# A minibinder against Mitochondrial Translation Optimization

Our target is the Mitochondrial Translation Optimization protein of Cichlidogyrus casuarinus, or possibly one domain of it.

Target sequence: MSSETKVAFVNGHNQLRAALVDGPVNDQPRATSMQQMVWDEGLAATAQKKADTCDFAHDNSADRIPVGGAGKPIYEWIGQNLELLGSSDSNFNISKAMDDWWAENLDYNFQTSSCTNGKMCGHYTQMAWASTTNLGCAHKICPETSDMPMPWALVVCNYAPGGNIVGVKPYQIP

Starting binder, 66 residues: MRRRVRFEVDEDASDEEVIEAALEFLDGVDVAMEAYEEKQRTEDDPERRERYRRLPMAIYMRYRGR

The two are predicted to dock like this:
Amino acid sequence: MSSETKVAFVNGHNQLRAALVDGPVNDQPRATSMQQMVWDEGLAATAQKKADTCDFAHDNSADRIPVGGAGKPIYEWIGQNLELLGSSDSNFNISKAMDDWWAENLDYNFQTSSCTNGKMCGHYTQMAWASTTNLGCAHKICPETSDMPMPWALVVCNYAPGGNIVGVKPYQIP
Amino acid sequence: MRRRVRFEVDEDASDEEVIEAALEFLDGVDVAMEAYEEKQRTEDDPERRERYRRLPMAIYMRYRGR
Repeated sequence: MSSETKVAFVNGHNQLRAALVDGPVNDQPRATSMQQMVWDEGLAATAQKKADTCDFAHDNSADRIPVGGAGKPIYEWIGQNLELLGSSDSNFNISKAMDDWWAENLDYNFQTSSCTNGKMCGHYTQMAWASTTNLGCAHKICPETSDMPMPWALVVCNYAPGGNIVGVKPYQIP
Repeated sequence: MRRRVRFEVDEDASDEEVIEAALEFLDGVDVAMEAYEEKQRTEDDPERRERYRRLPMAIYMRYRGR
């Protein structure tokens, strides 16, 4: 993965998280603080292993543990965001993945820690999870199939410590 | 213990009918997608397993307008 792509993922997450600290963002309350995410090569490697499957379904948290990472507390739970982008050539736009995920803030109810019925919010809440410190992402350009009549990109981001703990809010408010 | 809401659609339903039901599911599109991820892991019939593998993708594409 190019250094530009790594920077785009990390800076993209950190800029969006900083917007909550400067908040509000839509109906999402201002965050007291957010940890800066750092790039984790081990998480990127397990994200690449997932992306290489071209299978748009989550793996298990244990599959995301970096080589040599077993037993380390930050890897006890590892979150994952997936994205599917259409691609007919080399013009792959990773910003679209983060935009799609972050736009879910429009459907998230911070007060009740819940998502509007018929929507999804877990990509947003993982991106906004204040105590997540490590990020590793990858992508794969996957071939067309009979069910997918054009090439597509599978984008995978792994997050440690993972968020989206049931009943827990993604960040603290003043 | 937490309440769980199950997403269930007739196995004879077409893929389009499954997608539409998932997008109307009151407890979240992600719950509908996860149901097929779980079914895929335990299904013995190769044809049904392949269907369950591709349905989360189809639901997600429709959800995002792709």

The site on the target includes strand residues Glu83, Leu84 and Trp152, and helical residues Asp100 and Glu104. Loops contribute Asp55 to Asn60, Asn117 to Met120, and Asp147 with Met148. The binder meets this surface mainly with its second and third helices and adjoining loops.

Every complex we discuss is a model, and every outcome is predicted from those models rather than measured. Each variant is made from, and compared with, the best design so far, which we call the parent. Substitutions are always in the binder.

## The loop before the second helix, and the polar contacts

We begin with Phe25Asn, and predicted affinity rises. In this binder loop, phenylalanine makes a backbone hydrogen bond to the target's Gly118, whereas asparagine only grazes that glycine. The contacts do not explain the gain. Asn25 is carried forward.

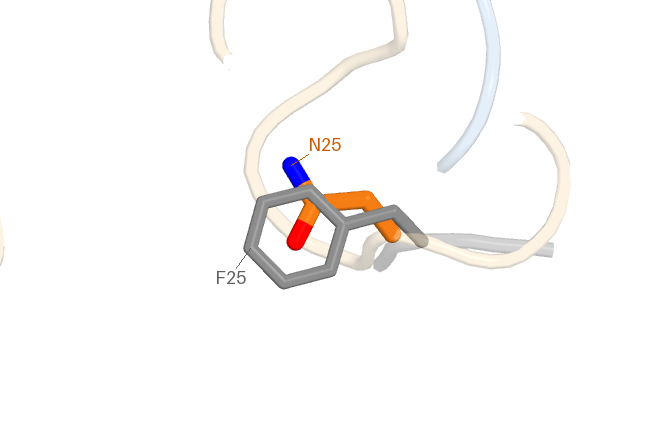
Phe25Asn, with no target residue near enough to draw; close-ups show old side chains in gray, new ones in orange and target residues in blue. These views use one predicted model apiece and draw its polar contacts as dashes; the text goes by what most predictions agree on, which may be fewer bonds.

With Val29Ile and Arg66Glu together, predicted affinity falls sharply. Isoleucine, in the second helix, keeps valine's packing against the target's Gly118 and Met120. The binder's terminal residue, however, loses its salt bridges to target Glu83 and Asp100 and its hydrogen bond to the Leu84 backbone. Reversing a charge beside acidic partners is the likelier culprit, though the pair cannot be separated here.

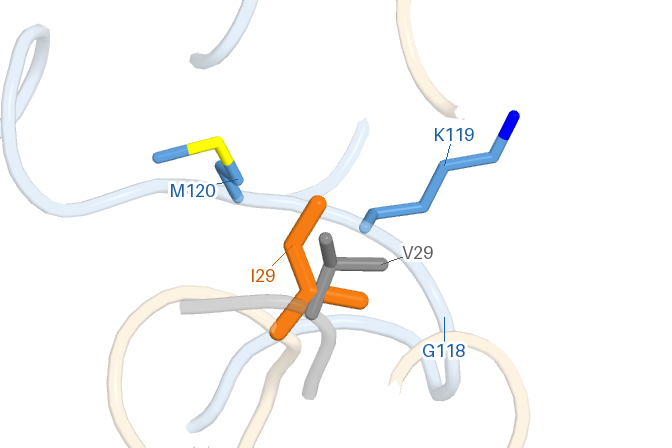
Val29Ile beside target Gly118, Lys119 and Met120.

Combining Asn25Ala with Gln40Arg gives a variant that comes out ahead in the prediction. Alanine restores the backbone hydrogen bond to target Gly118. On the second helix, where glutamine only brushes target Asp55, arginine forms a salt bridge. Either change could be responsible, and both enter the parent.

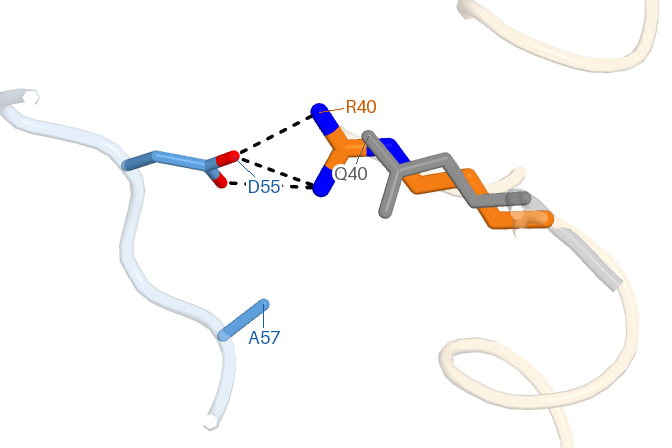
Gln40Arg with target Asp55 and Ala57.

## The third helix and the target loop around Gly118

Now take Tyr60Leu with Tyr63Leu, which is expected to be a much weaker binder. In the third helix, Tyr60 lies against target Phe56, Glu83, Leu84 and Met120 and hydrogen-bonds to Glu83; leucine reaches only Phe56. At binder position 63, leucine still meets target Lys119 and Met120 but loses the hydrogen bond to the Met120 backbone. Hydrophobicity alone seems a poor substitute for this pair of rings and hydroxyls.

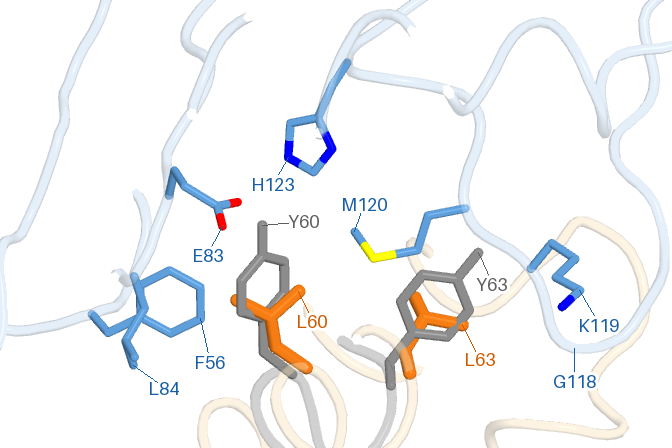
Tyr60Leu and Tyr63Leu among target residues including Phe56, Glu83, Leu84, Lys119 and Met120.

For Asp27Ala with Met57Gln, predicted affinity decreases. Loop position 27 loses its backbone hydrogen bond to target Asn117. In the third helix, methionine nestles among target Phe56, Leu84, Met148 and Trp152, while glutamine keeps only Leu84 and hydrogen-bonds to Asp147. An amide probably suits that hydrophobic patch poorly, although the loop change may contribute.

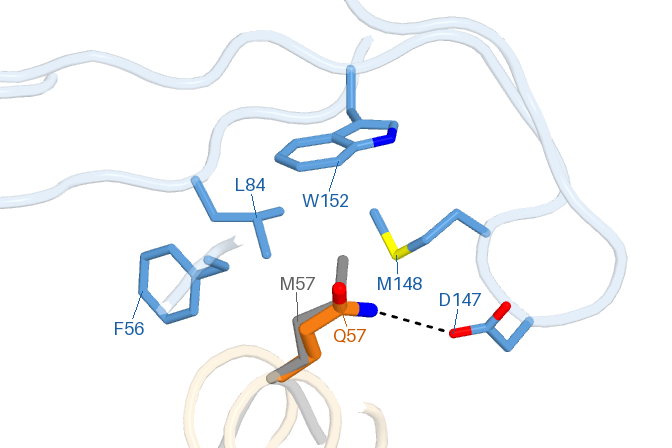
Met57Gln with target Phe56, Leu84, Asp147, Met148 and Trp152.

Leu26Arg on its own increases predicted affinity. Leucine in this binder loop hardly reaches the target's Asn117, but arginine rests against it. A long, polar side chain plausibly makes a better neighbor for that amide. Arg26 joins Ala25 and Arg40 in the parent.

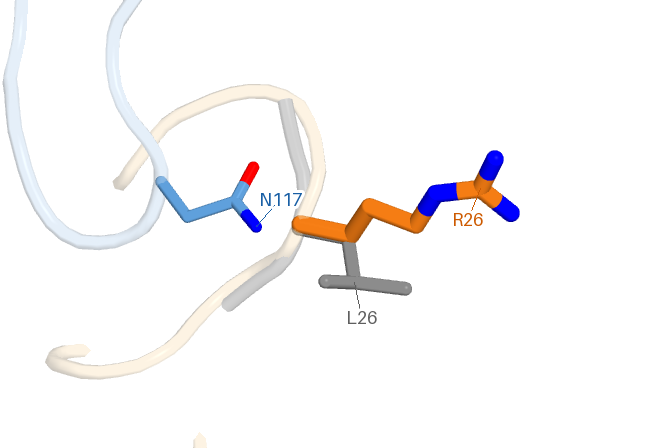
Leu26Arg next to target Asn117.

Pair Glu34Ala with Tyr60Arg, and the variant comes out far behind in the prediction. Position 34, in the second helix, gives up only a glancing contact with target His58. Arg60 forms a salt bridge to target Glu83 but no longer lies against Glu83 or Leu84, and the binder's Arg64 loses target Asp100 and Glu104. The contacts point toward position 60, though this variant does not isolate it.

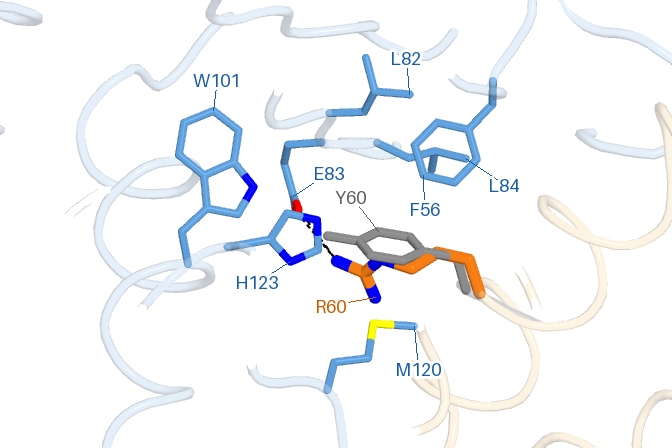
Tyr60Arg among target residues including Phe56, Glu83, Leu84 and Met120.

What about Tyr63Leu alone? Predicted affinity falls. Leucine stays against target Met120 but loses the hydrogen bond to its backbone and the contact with Lys119. The drop is smaller than with both tyrosines replaced, suggesting that Tyr60Leu adds a cost of its own, although the parents differ at position 26.

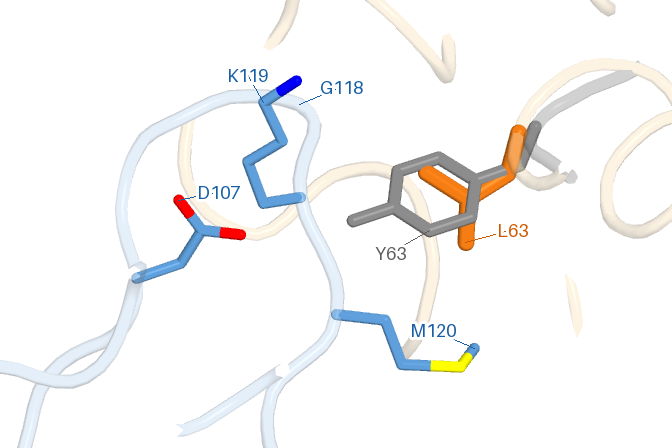
Tyr63Leu with target Asp107, Gly118, Lys119 and Met120.

Back in the binder loop, Ala25Val is expected to give a weaker binder. The backbone hydrogen bond to target Gly118 survives, and the binder's Asp27 even gains contact with target Cys115, so the contacts offer no explanation. Since phenylalanine also trails asparagine here, this position may disfavor bulky hydrophobic side chains.

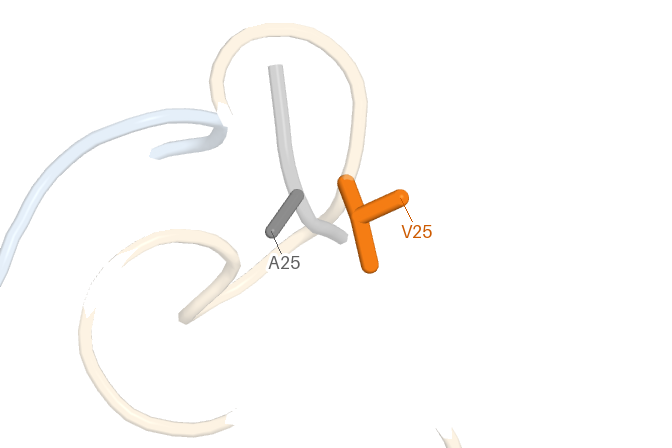
Ala25Val, with no target residue close enough to appear.

When Arg40Thr accompanies Tyr63Gln, predicted affinity decreases. Threonine abandons the salt bridge to target Asp55, though the binder's Arg53 shifts over to make one. Glutamine still touches target Met120, but lacks tyrosine's hydrogen bond to its backbone and contact with Lys119. Those losses echo Tyr63Leu, so we cannot tell how much Arg40 matters.

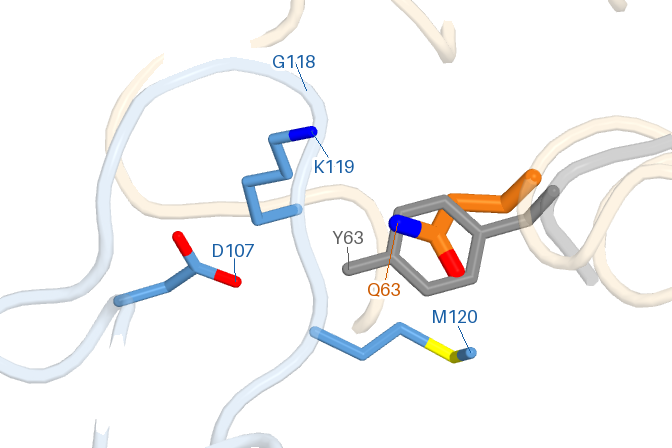
Tyr63Gln beside target Asp107, Gly118, Lys119 and Met120.

Next come Arg26His and Tyr63Lys, and predicted affinity falls steeply. Histidine stays against target Asn117 and adds a hydrogen bond. Lysine preserves packing with target Lys119 and Met120, but loses the bond to the Met120 backbone and brings positive charge close to Lys119. The binder's Val29 also loses its backbone bond to that target lysine. Repulsion is a plausible cause, without ruling out a cost from histidine.

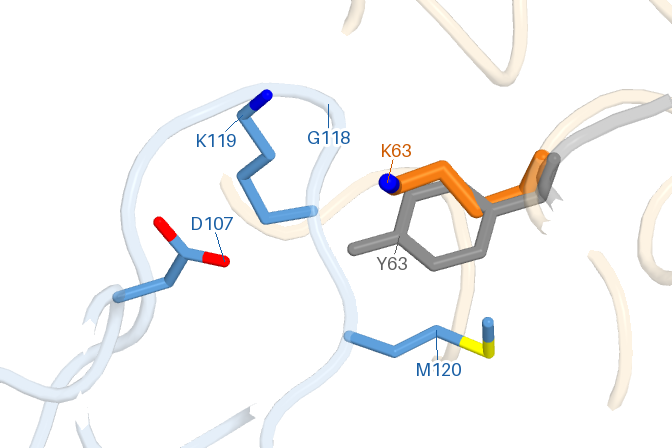
Tyr63Lys with target Asp107, Gly118, Lys119 and Met120.

## Along both helices and the amino terminus

Val29Lys comes out far behind the parent in the prediction. Valine sits against target Gly118, Lys119 and Met120, with a backbone hydrogen bond to Lys119. Lysine keeps some of that packing but bonds to the Gly118 backbone instead. Along the helix, binder Asp30 loses target Met120 and Gly122, and binder Glu37 loses a hydrogen bond to target His58. A long, charged side chain seems to disturb how this helix sits.

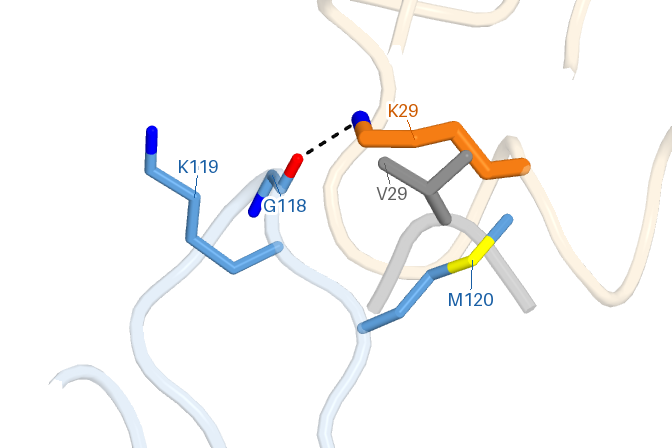
Val29Lys beside target Gly118, Lys119 and Met120.

With Arg41Ser, predicted affinity is essentially unchanged. From the second helix, arginine hydrogen-bonds to the target's His58 backbone and to Asn60, while serine makes no lasting contact. Those bonds apparently add little, perhaps because water can satisfy the same groups. The parent keeps Arg41.

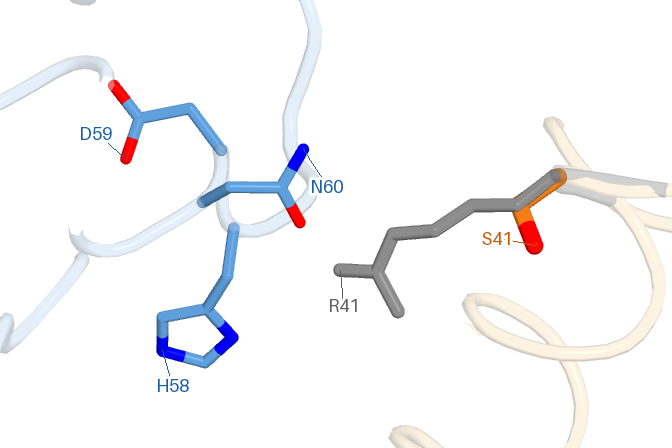
Arg41Ser with target His58, Asp59 and Asn60.

Tyr60Arg by itself is expected to make a much weaker binder. Again, tyrosine's packing against target Glu83 and Leu84 gives way to a salt bridge with Glu83. Meanwhile, binder Arg66 loses its own bridge to that glutamate, and binder Arg64 loses target Asp100 and Glu104. So the drop does not require Glu34Ala. The new arginine may compete with its neighbors while filling the ring's space less well.

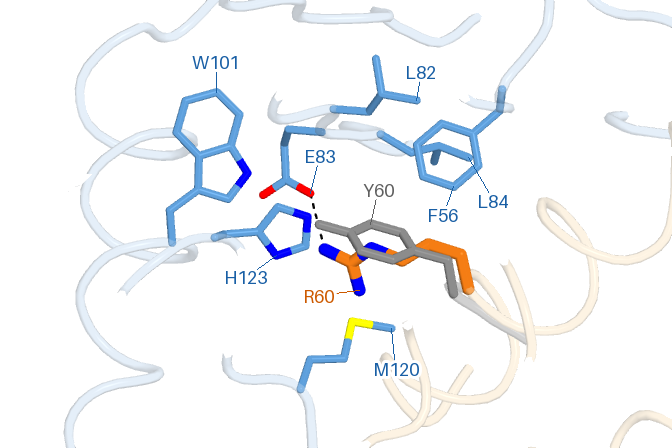
Tyr60Arg with target residues including Phe56, Glu83, Leu84, Trp101 and Met120.

Near the binder's amino terminus, Arg3Glu comes out about level in the prediction. Arginine only skims target Val166, and glutamate has no stable partner, so charge probably matters little at this peripheral loop position. The substitution is not retained.

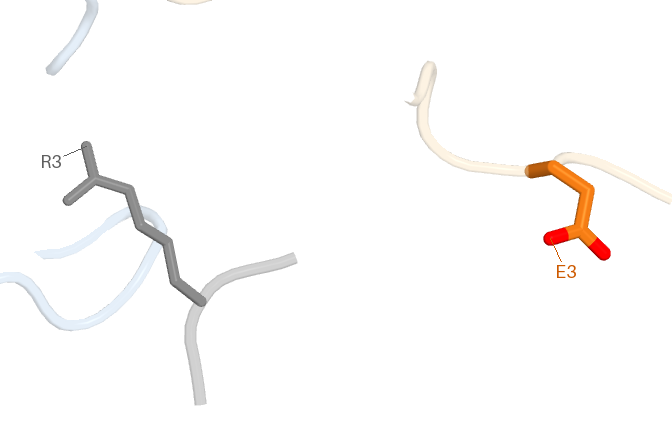
Arg3Glu, with the old binder overlaid on the new pose and no target residue near enough to draw.

For Glu37Lys with Met57Phe, predicted affinity decreases. On the second helix, glutamate contacts target Ala57 and hydrogen-bonds to both the side chain and backbone of His58. Lysine loses Ala57 and the side-chain bond, adding bonds to target Asn60 and the Asp59 backbone. Phenylalanine keeps target Leu84, Met148 and Trp152 but misses Phe56, and binder Val29 loses target Gly118 and Lys119. A rigid ring may fit less well than flexible methionine, but the charge reversal could equally be responsible.

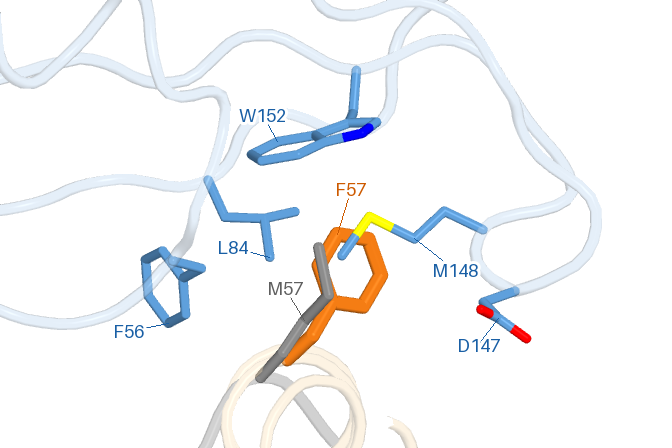
Met57Phe among target Phe56, Leu84, Asp147, Met148 and Trp152.

## The interface as a whole

The best design is the parent formed by Leu26Arg. Relative to the start it carries Phe25Ala, Leu26Arg and Gln40Arg. It is expected to be a much stronger binder, and its interface is modeled with confidence.

Final sequence: MRRRVRFEVDEDASDEEVIEAALEARDGVDVAMEAYEEKRRTEDDPERRERYRRLPMAIYMRYRGR

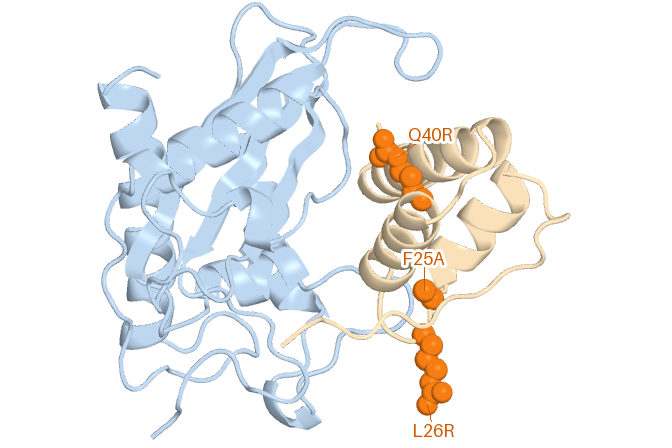
The final complex, with the target in pale blue, the binder in pale orange and side chains that differ from the start as orange spheres.

So what does this target want? On the binder's third helix, the predictions favor tyrosines at 60 and 63, combining ring packing with hydrogen bonds to target Glu83 and the Met120 backbone. At binder position 29, they favor a compact hydrophobic residue, valine, against the target's Gly118 to Met120. In the preceding binder loop, they prefer alanine to valine at 25, and arginine to leucine at 26, beside target Asn117.

Paired substitutions give more tentative support to methionine at 57 for the target's hydrophobic patch, glutamate at 37 for its His58, and arginines at 40 and 66 for its acidic residues. Binder positions 3 and 41 tolerate the changes tried.

The predictions argue against positive charge at 29, 60 and probably 63, and probably against negative charge at 66. Above all, they favor adding polar contacts while leaving the central packing intact.